Client: The target is a bacterial DNA breaking-rejoining protein, possibly just one domain: MTRLFLSLVAALLAANTVLADDIRTERVRFHKGASSATVEGRIRGYESVDYLLGAREGQLMNVSMATDNRSNYFNVIAPGKTNEAMFIGSISGNQFEGTLPASGDYKIRVYLMRNAARRDEAAKYRLEMIVN

The starting nanobody, numbered sequentially along its chain, is: QVQLQESGGGLVQPGGSLRLSCAASGDTSKVLLFGWYRQAPGHQRELVAVKFRYGSDIYTESVKGRFTISRDNARKMVYLQMNSLKPEDTAVYYCNAVLNSEAAYPGDYYEYWGQGTQVTVSS

Computed backbone of the complex, before any changes:
């Protein structure tokens, strides 16, 4: 009885965590000799996608997104941060340009604003990323 | 929490200069940007200048070359140096700060505003 309770609690917590927070991760790969990449994607509701982009301190990064949903944005998260953004698209719009503060994997997190996510809205987008 | 208090406004002749100050208190370590905005009677509040933590400063076109935003991290001060002032610069000027949200949802952020300081450019 006691061991069964412990297993049940652990399973419920794990299941709830997976269902409540679903972030998909995709590595961005440049073609040989290229400094840019374009990806197309879709999200719905509370879904988000992290696009991992390797870059070096001092490089200039440009990210832009075209989307069919006015509540669809992206953030830029520097290496070593989990959720703390260095750029928040819902404040500044769907274009980022900046000199990078660190070397490593940057996350470009695509999402819907909370109210649109709550309404289970969908977005179809095209993301262009340039690192020079 | 961040609190902002502006000072340095006043009456000045056309062509004159003023330096606005914004004293920040509280935890400023997570501030992404500080901004100066202005609002003239009957108009919407408009952006004047932004000091980004990560990126170049931005100025609205009508103030480029005349206004300079700067930050003193040790004193937790943000400044707006205003030179070559014109009557159309007359407004209440507000300091603003934007921070990451602690609630981890990507689109969330905290925004803090000062109470404003009046700048009047009149002969």
């Amino acid at each position: 009885m006691t061991r069964l309770f412990l297993s049940l609690v652990a399973a419920l917590l794990a299941a709830n965590t997976v269902l409540a927070d679903d972030i998909r991760t995709e590595r961005v790969r440049f073609h040989k000799g290229a400094s840019s990449a374009t990806v197309e994607g879709r999200i719905r509701g509370y879904e988000s996608v992290d696009y991992l982009l390797g870059a070096r301190e001092g490089q200039l990064m440009n990210v832009s997104m075209a989307t069919d949903n006015r509540s669809n944005y992206f953030n830029v998260i520097a290496p070593g941060k989990t959720n703390e953004a260095m750029f928040i698209g819902s404040i500044s719009g769907n274009q980022f340009e900046g000199t990078l503060p660190a070397s490593g994997d940057y996350k470009i997190r695509v999402y819907l604003m909370r109210n649109a996510a709550r309404r289970d809205e969908a977005a179809k987008y095209r993301l262009e990323m340039i690192v020079n | 929490q961040v609190q902002l208090q502006e000072s340095g406004g006043g009456l000045v002749q056309p062509g004159g200069s003023l330096r606005l100050s914004c004293a920040a208190s509280g935890d400023t370590s997570k501030v992404l940007l500080f901004g100066w905005y202005r609002q003239a009677p009957g108009h919407q509040r408009e952006l004047v200048a932004v000091k980004f933590r990560y990126g170049s400063d931005i100025y609205t076109e009508s103030v480029k070359g005349r206004f300079t935003i700067s930050r003193d991290n040790a004193r937790k001060m943000v400044y707006l140096q205003m030179n070559s002032l014109k009557p159309e610069d007359t407004a209440v000027y507000y300091c603003n700060a934007v921070l990451n949200s602690e609630a981890a949802y990507p689109g969330d952020y905290y925004e803090y505003w000062g109470q404003g300081t009046q700048v009047t450019v009149s002969s």

How does it sit?

Consultant: Every structure and binding change here is computed, not measured. In CDR3, Val98 and Tyr109 rest on target Ile91, Tyr105 on target Tyr46, Met113 and Arg114, and Pro106 on target Arg109 and Tyr111. Asp108 forms a salt bridge with target Arg114, and CDR1's Lys30 with target Glu84. Leu32 in CDR1 and Tyr54 in CDR2 meet target Met86. This is our baseline.

Client: Do Lys30 to Asp, Tyr54 to Leu, Ala104 to Leu and Tyr109 to Leu tighten or loosen the modelled complex?

Consultant: They loosen it greatly, leaving no reliable pose. Asp30 may repel target Glu84, which lysine attracts, but no change is isolated.

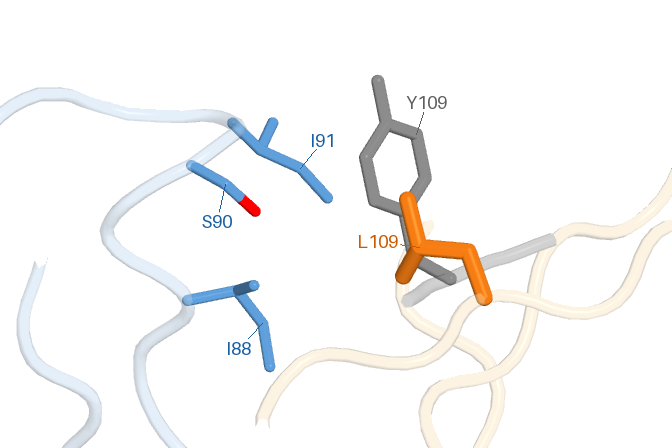
Binder Tyr109 to Leu, old side chain gray and new orange, with target Ile88, Ser90 and Ile91 in blue. Only one of the repeated predictions is pictured each time, with dashes for its possible hydrogen bonds; the discussion ignores those that don't recur across predictions.

Client: What happens to binding with Val98 to Ile, Asn100 to Tyr, Ala104 to Asn and Gly107 to Gln?

Consultant: It is predicted to fall. Ile98 keeps target Ile91, but Tyr100 loses asparagine's hydrogen bond to the target's Ala85 backbone. Gln107 trades a bond with target Ser90 for one to the Arg114 backbone, apparently without making up the loss.

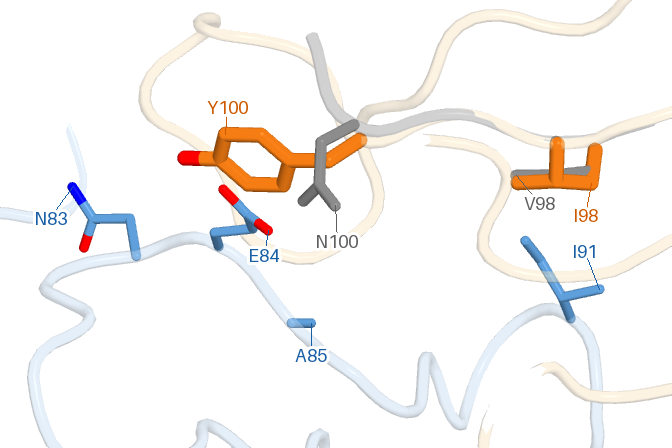
Asn100 to Tyr and Val98 to Ile by target Glu84, Ala85 and Ile91, the old binder laid onto the new pose.

Client: Against the baseline, do Lys30 to Asn, Leu32 to Trp, Val98 to Phe and Tyr105 to Glu improve binding?

Consultant: No, predicted binding declines sharply, and the placement becomes uncertain. Lys30's salt bridge is forfeited, and glutamate may poorly replace a ring lying against target Tyr46 and Met113.

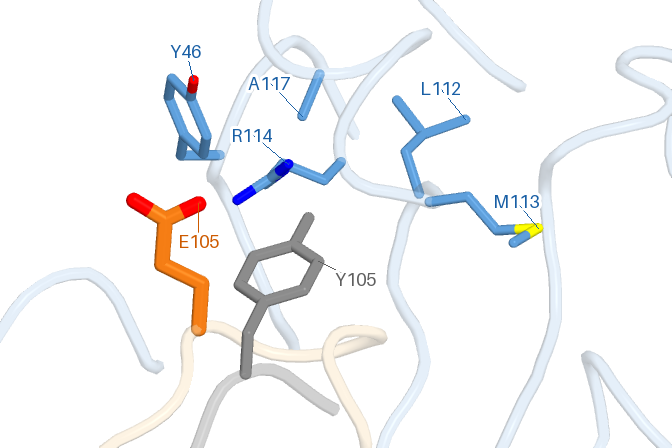
Tyr105 to Glu by target Tyr46, Met113 and Arg114.

Client: Do Lys30 to Tyr, Asn100 to Phe, Tyr105 to Phe and Tyr109 to His undermine what the baseline does well?

Consultant: Yes, severely, in the model, which settles on no pose. The changes remove the charge facing target Glu84 and polar groups near the target's Ala85 and Leu112 backbones; any could matter.

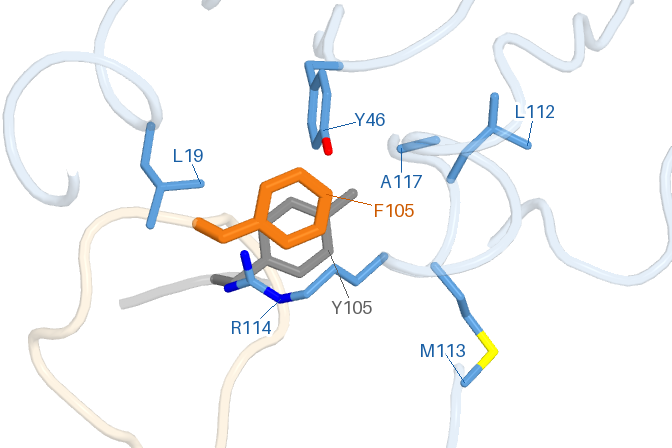
Tyr105 to Phe by target Tyr46, Leu112 and Arg114.

Client: Do Gly107 to Asp and Tyr109 to Ser tighten or loosen the complex?

Consultant: They loosen the modelled complex greatly, with no trustworthy pose. Serine offers target Ile91 little nonpolar surface, and glycine's flexibility may help its backbone reach target Ser90.

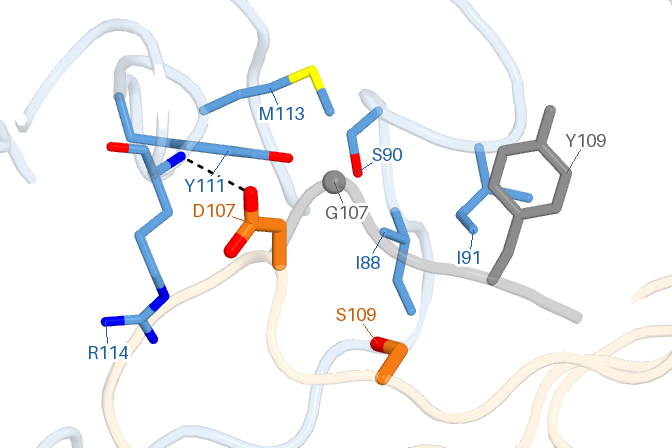
Gly107 to Asp and Tyr109 to Ser by target Ser90, Ile91 and Arg114.

Client: What happens with Gly107 to Arg and Tyr109 to Phe?

Consultant: Predicted binding plunges, and the docking is unresolved. Phenylalanine keeps the ring that meets target Ile91, so suspicion falls more on replacing glycine, though that remains an inference.

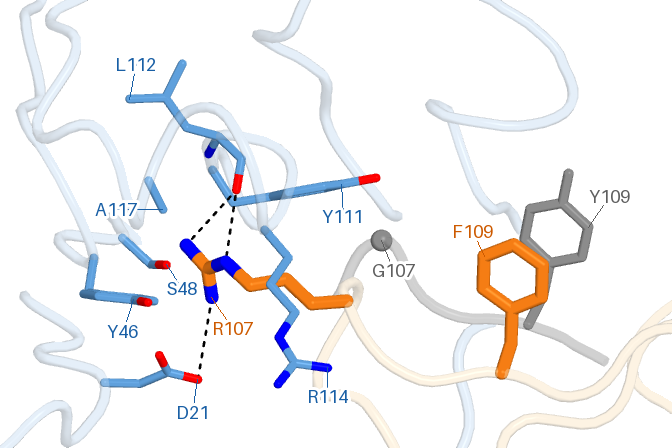
Gly107 to Arg and Tyr109 to Phe with target Tyr111, Leu112 and Arg114.

Client: Is binding improved by Leu32 to Trp, Tyr105 to Trp and Pro106 to Ile?

Consultant: No, it is expected to be far weaker, with no dependable placement. Tryptophans may crowd the target near Met86 and Tyr46, while losing proline could slacken the loop beside target Tyr111.

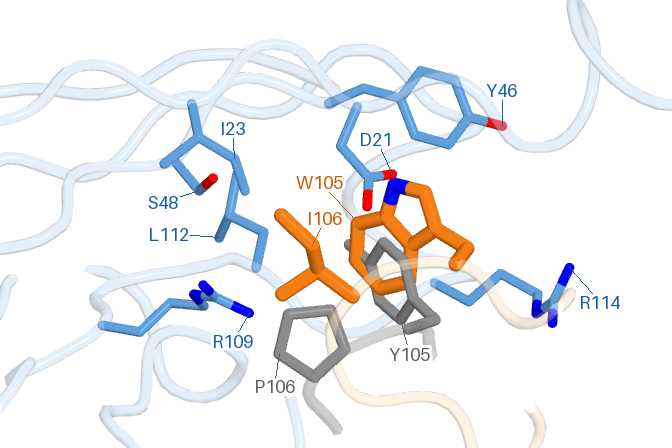
Tyr105 to Trp and Pro106 to Ile by target Tyr46, Arg109 and Arg114.

Client: Do Leu33 to Ala, Tyr54 to Leu and Ile58 to Thr undermine the baseline?

Consultant: No, they build on it with a large predicted gain, giving a new baseline. Leu54 keeps target Met86 and Pro101, and Thr58 reaches target Ser92. Ala33 makes no steady contact, yet Val50 now meets target Ile91, and Phe52 meets target Phe87 and Ile91. Smaller side chains may let this nonpolar face settle closer.

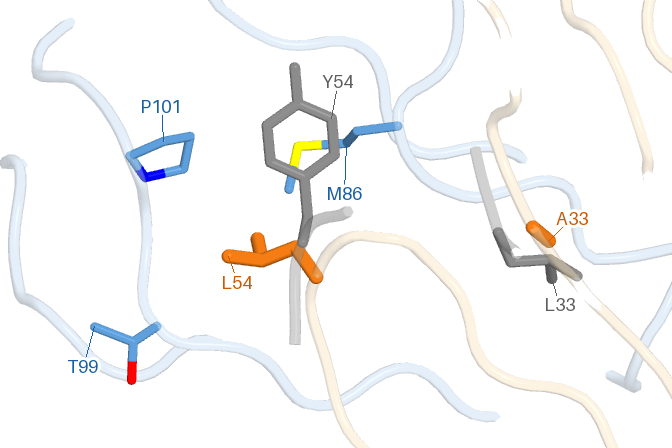
Tyr54 to Leu and Leu33 to Ala, with target Met86, Thr99 and Pro101.

Client: Do Val98 to Leu, Tyr105 to Ile and Gly107 to Phe tighten or loosen the complex?

Consultant: They loosen it greatly in the model. Leu98 keeps target Ile91, but Ile105 loses all of tyrosine's steady contacts. Phe107 lies against target Tyr111 and Met113, giving up the Ser90 bond. The binder shifts, pulling Leu32 off target Met86 and Ile88.

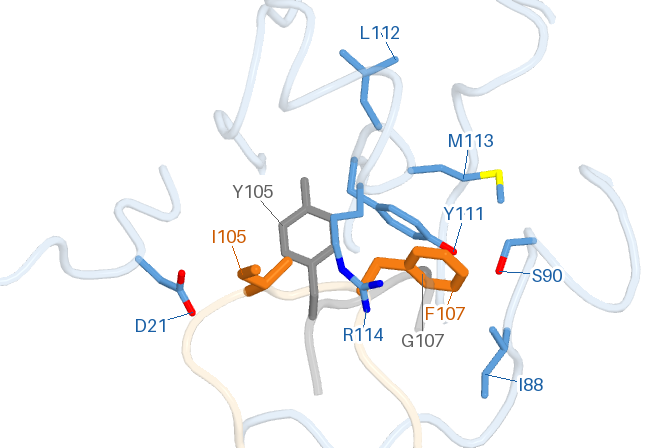
Tyr105 to Ile and Gly107 to Phe by target Ser90, Tyr111 and Met113.

Client: What happens with Ala33 to Leu, Leu54 to Tyr, Leu99 to Arg and Ala103 to Asn?

Consultant: Binding is predicted to drop. Arg99 and Asn103 make no steady contact, and Tyr54 keeps leucine's partners. Leu33 grazes target Ile91 and Ser92, while Val50 and Phe52 lose their hold on target Ile91. That fits the idea that bulk at 33 props this face away.

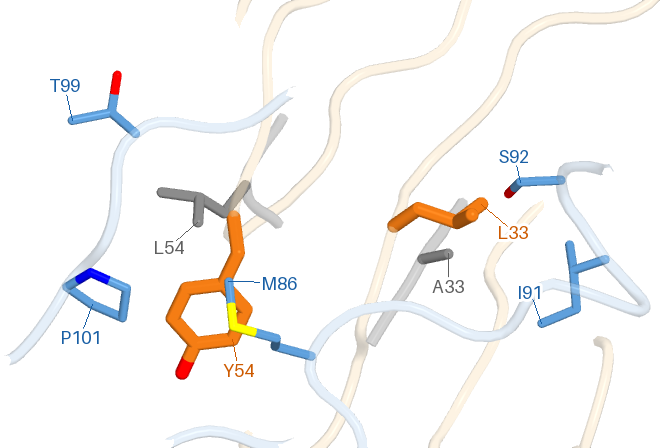
Leu54 to Tyr and Ala33 to Leu by target Met86, Ile91 and Ser92.

Client: Do Phe52 to Ala and Leu54 to Gly improve binding?

Consultant: No, predicted binding declines steeply. Ala52 gives up target Phe87, Ile88 and Ile91. Gly54 exchanges packing on target Met86 and Pro101 for a backbone bond with target Glu97, which Ser56 no longer holds. This patch appears to need substantial nonpolar cover.

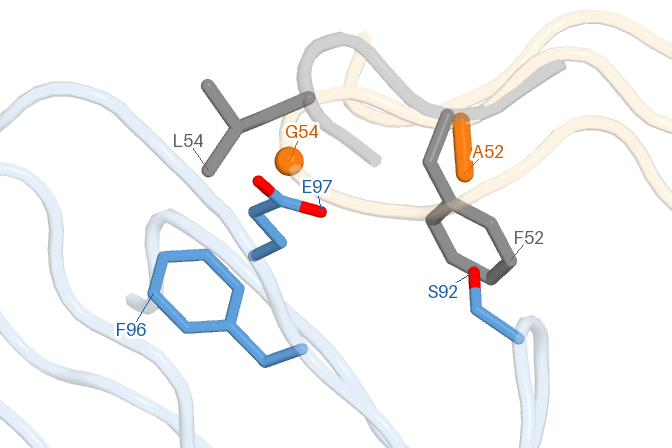
Leu54 to Gly and Phe52 to Ala by target Ser92, Phe96 and Glu97, the old binder laid onto the new pose.

Client: Do Leu32 to Gly, Gly55 to Glu, Glu102 to Asp and Tyr105 to Arg undermine the baseline?

Consultant: Yes, the predicted loss is large, and no pose is convincing. Gly32 has no side chain for target Met86 and Ile88, while Glu55 near target Glu97 and Arg105 near target Arg114 risk like-charge repulsion.

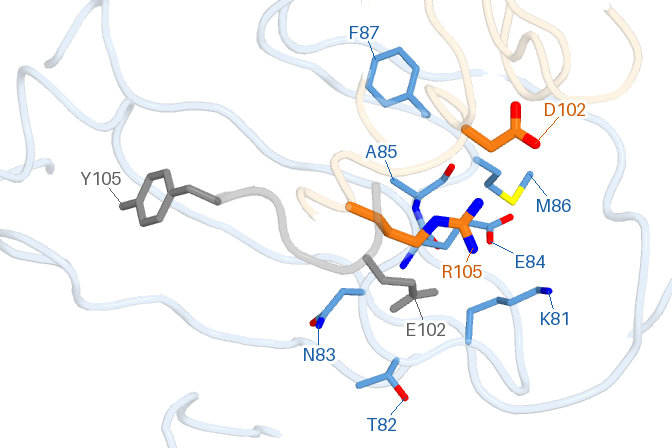
Tyr105 to Arg and Glu102 to Asp, with target Asn83 and Glu84, the variant laid onto the baseline's pose.

Client: Do Ser56 to Pro and Ala103 to Ser tighten or loosen the complex?

Consultant: They tighten the modelled complex and become the baseline. Pro56 swaps hydrogen bonds with target Glu97 for packing on target Phe96 and Gly98, and Ser103 bonds to target Arg114. The binder shifts: Leu47 takes over from Val50 on target Ile91, and Phe52 gains target Met86. Either change could be responsible.

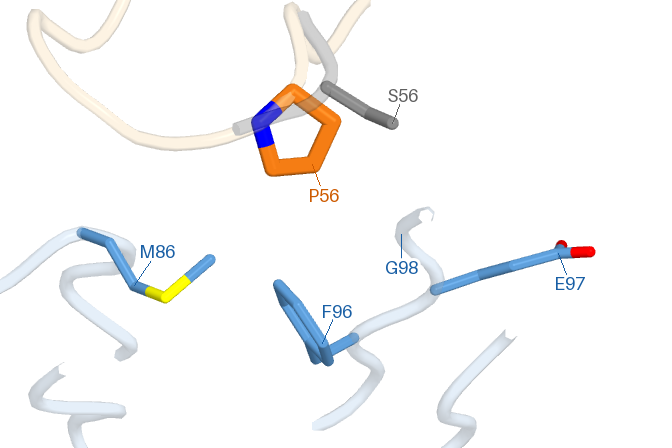
Ser56 to Pro by target Phe96, Glu97 and Gly98, the old binder laid onto the new pose.

Client: What happens with Leu32 to Met, Phe52 to Ile, Ser103 to Leu and Tyr109 to His?

Consultant: Predicted binding goes down. Met32 adds target Ile88 and Ile52 keeps phenylalanine's partners, but Leu103 cannot hydrogen-bond to target Arg114. His109 only brushes the target, whereas tyrosine in the baseline bonds to its Asn75 and rests on its Ile88. Those losses may explain the decline.

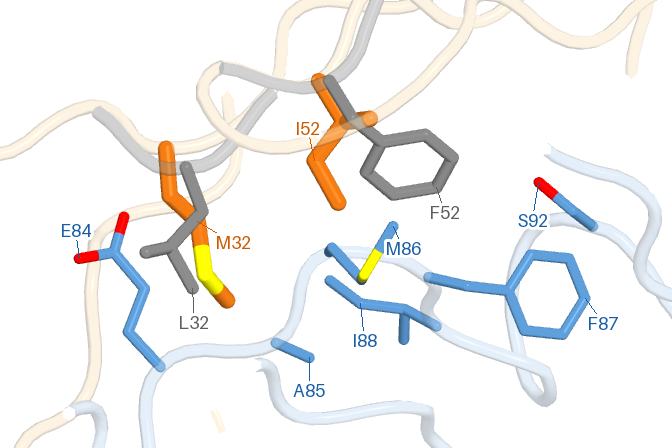
Phe52 to Ile and Leu32 to Met by target Glu84, Met86 and Ile88.

Client: Is binding improved by Phe52 to Tyr, Arg53 to Lys, Tyr109 to Leu and Tyr110 to Val?

Consultant: Yes, predicted binding improves, and these changes are kept. Tyr52 retains the ring's packing and adds hydrogen bonds to target Ser92 and the Ile88 backbone, plausibly helping. Lys53 preserves a salt bridge with target Glu84. Leu109 trades target Asn75 and Ile88 for Ile91, which Val50 also regains. Val110 makes no steady contact.

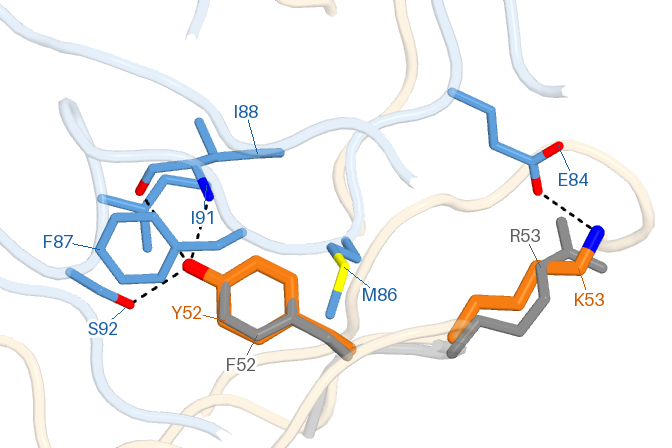
Phe52 to Tyr and Arg53 to Lys by target Glu84, Ile88 and Ser92.

Client: Which design is best overall?

Consultant: That last one, predicted to bind far better than the start: QVQLQESGGGLVQPGGSLRLSCAASGDTSKVLAFGWYRQAPGHQRELVAVKYKLGPDTYTESVKGRFTISRDNARKMVYLQMNSLKPEDTAVYYCNAVLNSESAYPGDLVEYWGQGTQVTVSS

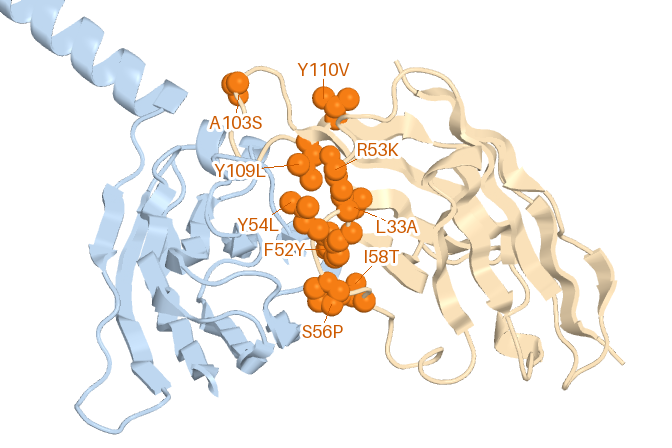
The final complex, target pale blue and binder pale orange, with side chains that differ from the start as orange spheres.

Client: What does this target want from a binder?

Consultant: The predictions favor nonpolar cover over the target's Met86, Phe87, Ile88 and Ile91, supplied by binder Leu32, Leu47, Val50, Tyr52, Leu54, Val98 and Leu109. Tyr52 and Thr58 add hydrogen bonds to target Ser92, Pro56 rests on target Phe96, and a small residue seems to suit binder position 33. They also favor complementary charges, Lys53 facing target Glu84 and Asp108 facing target Arg114, and keeping the binder's Tyr105, Pro106 and Gly107 against the target's Tyr46, Tyr111 and Arg114.

Designs that replace that CDR3 stretch or Lys30, or strip the side chains at 52 and 54, all fare worse in the model. Those are the changes to avoid, although they always come in combination, so the individual lessons remain inferences.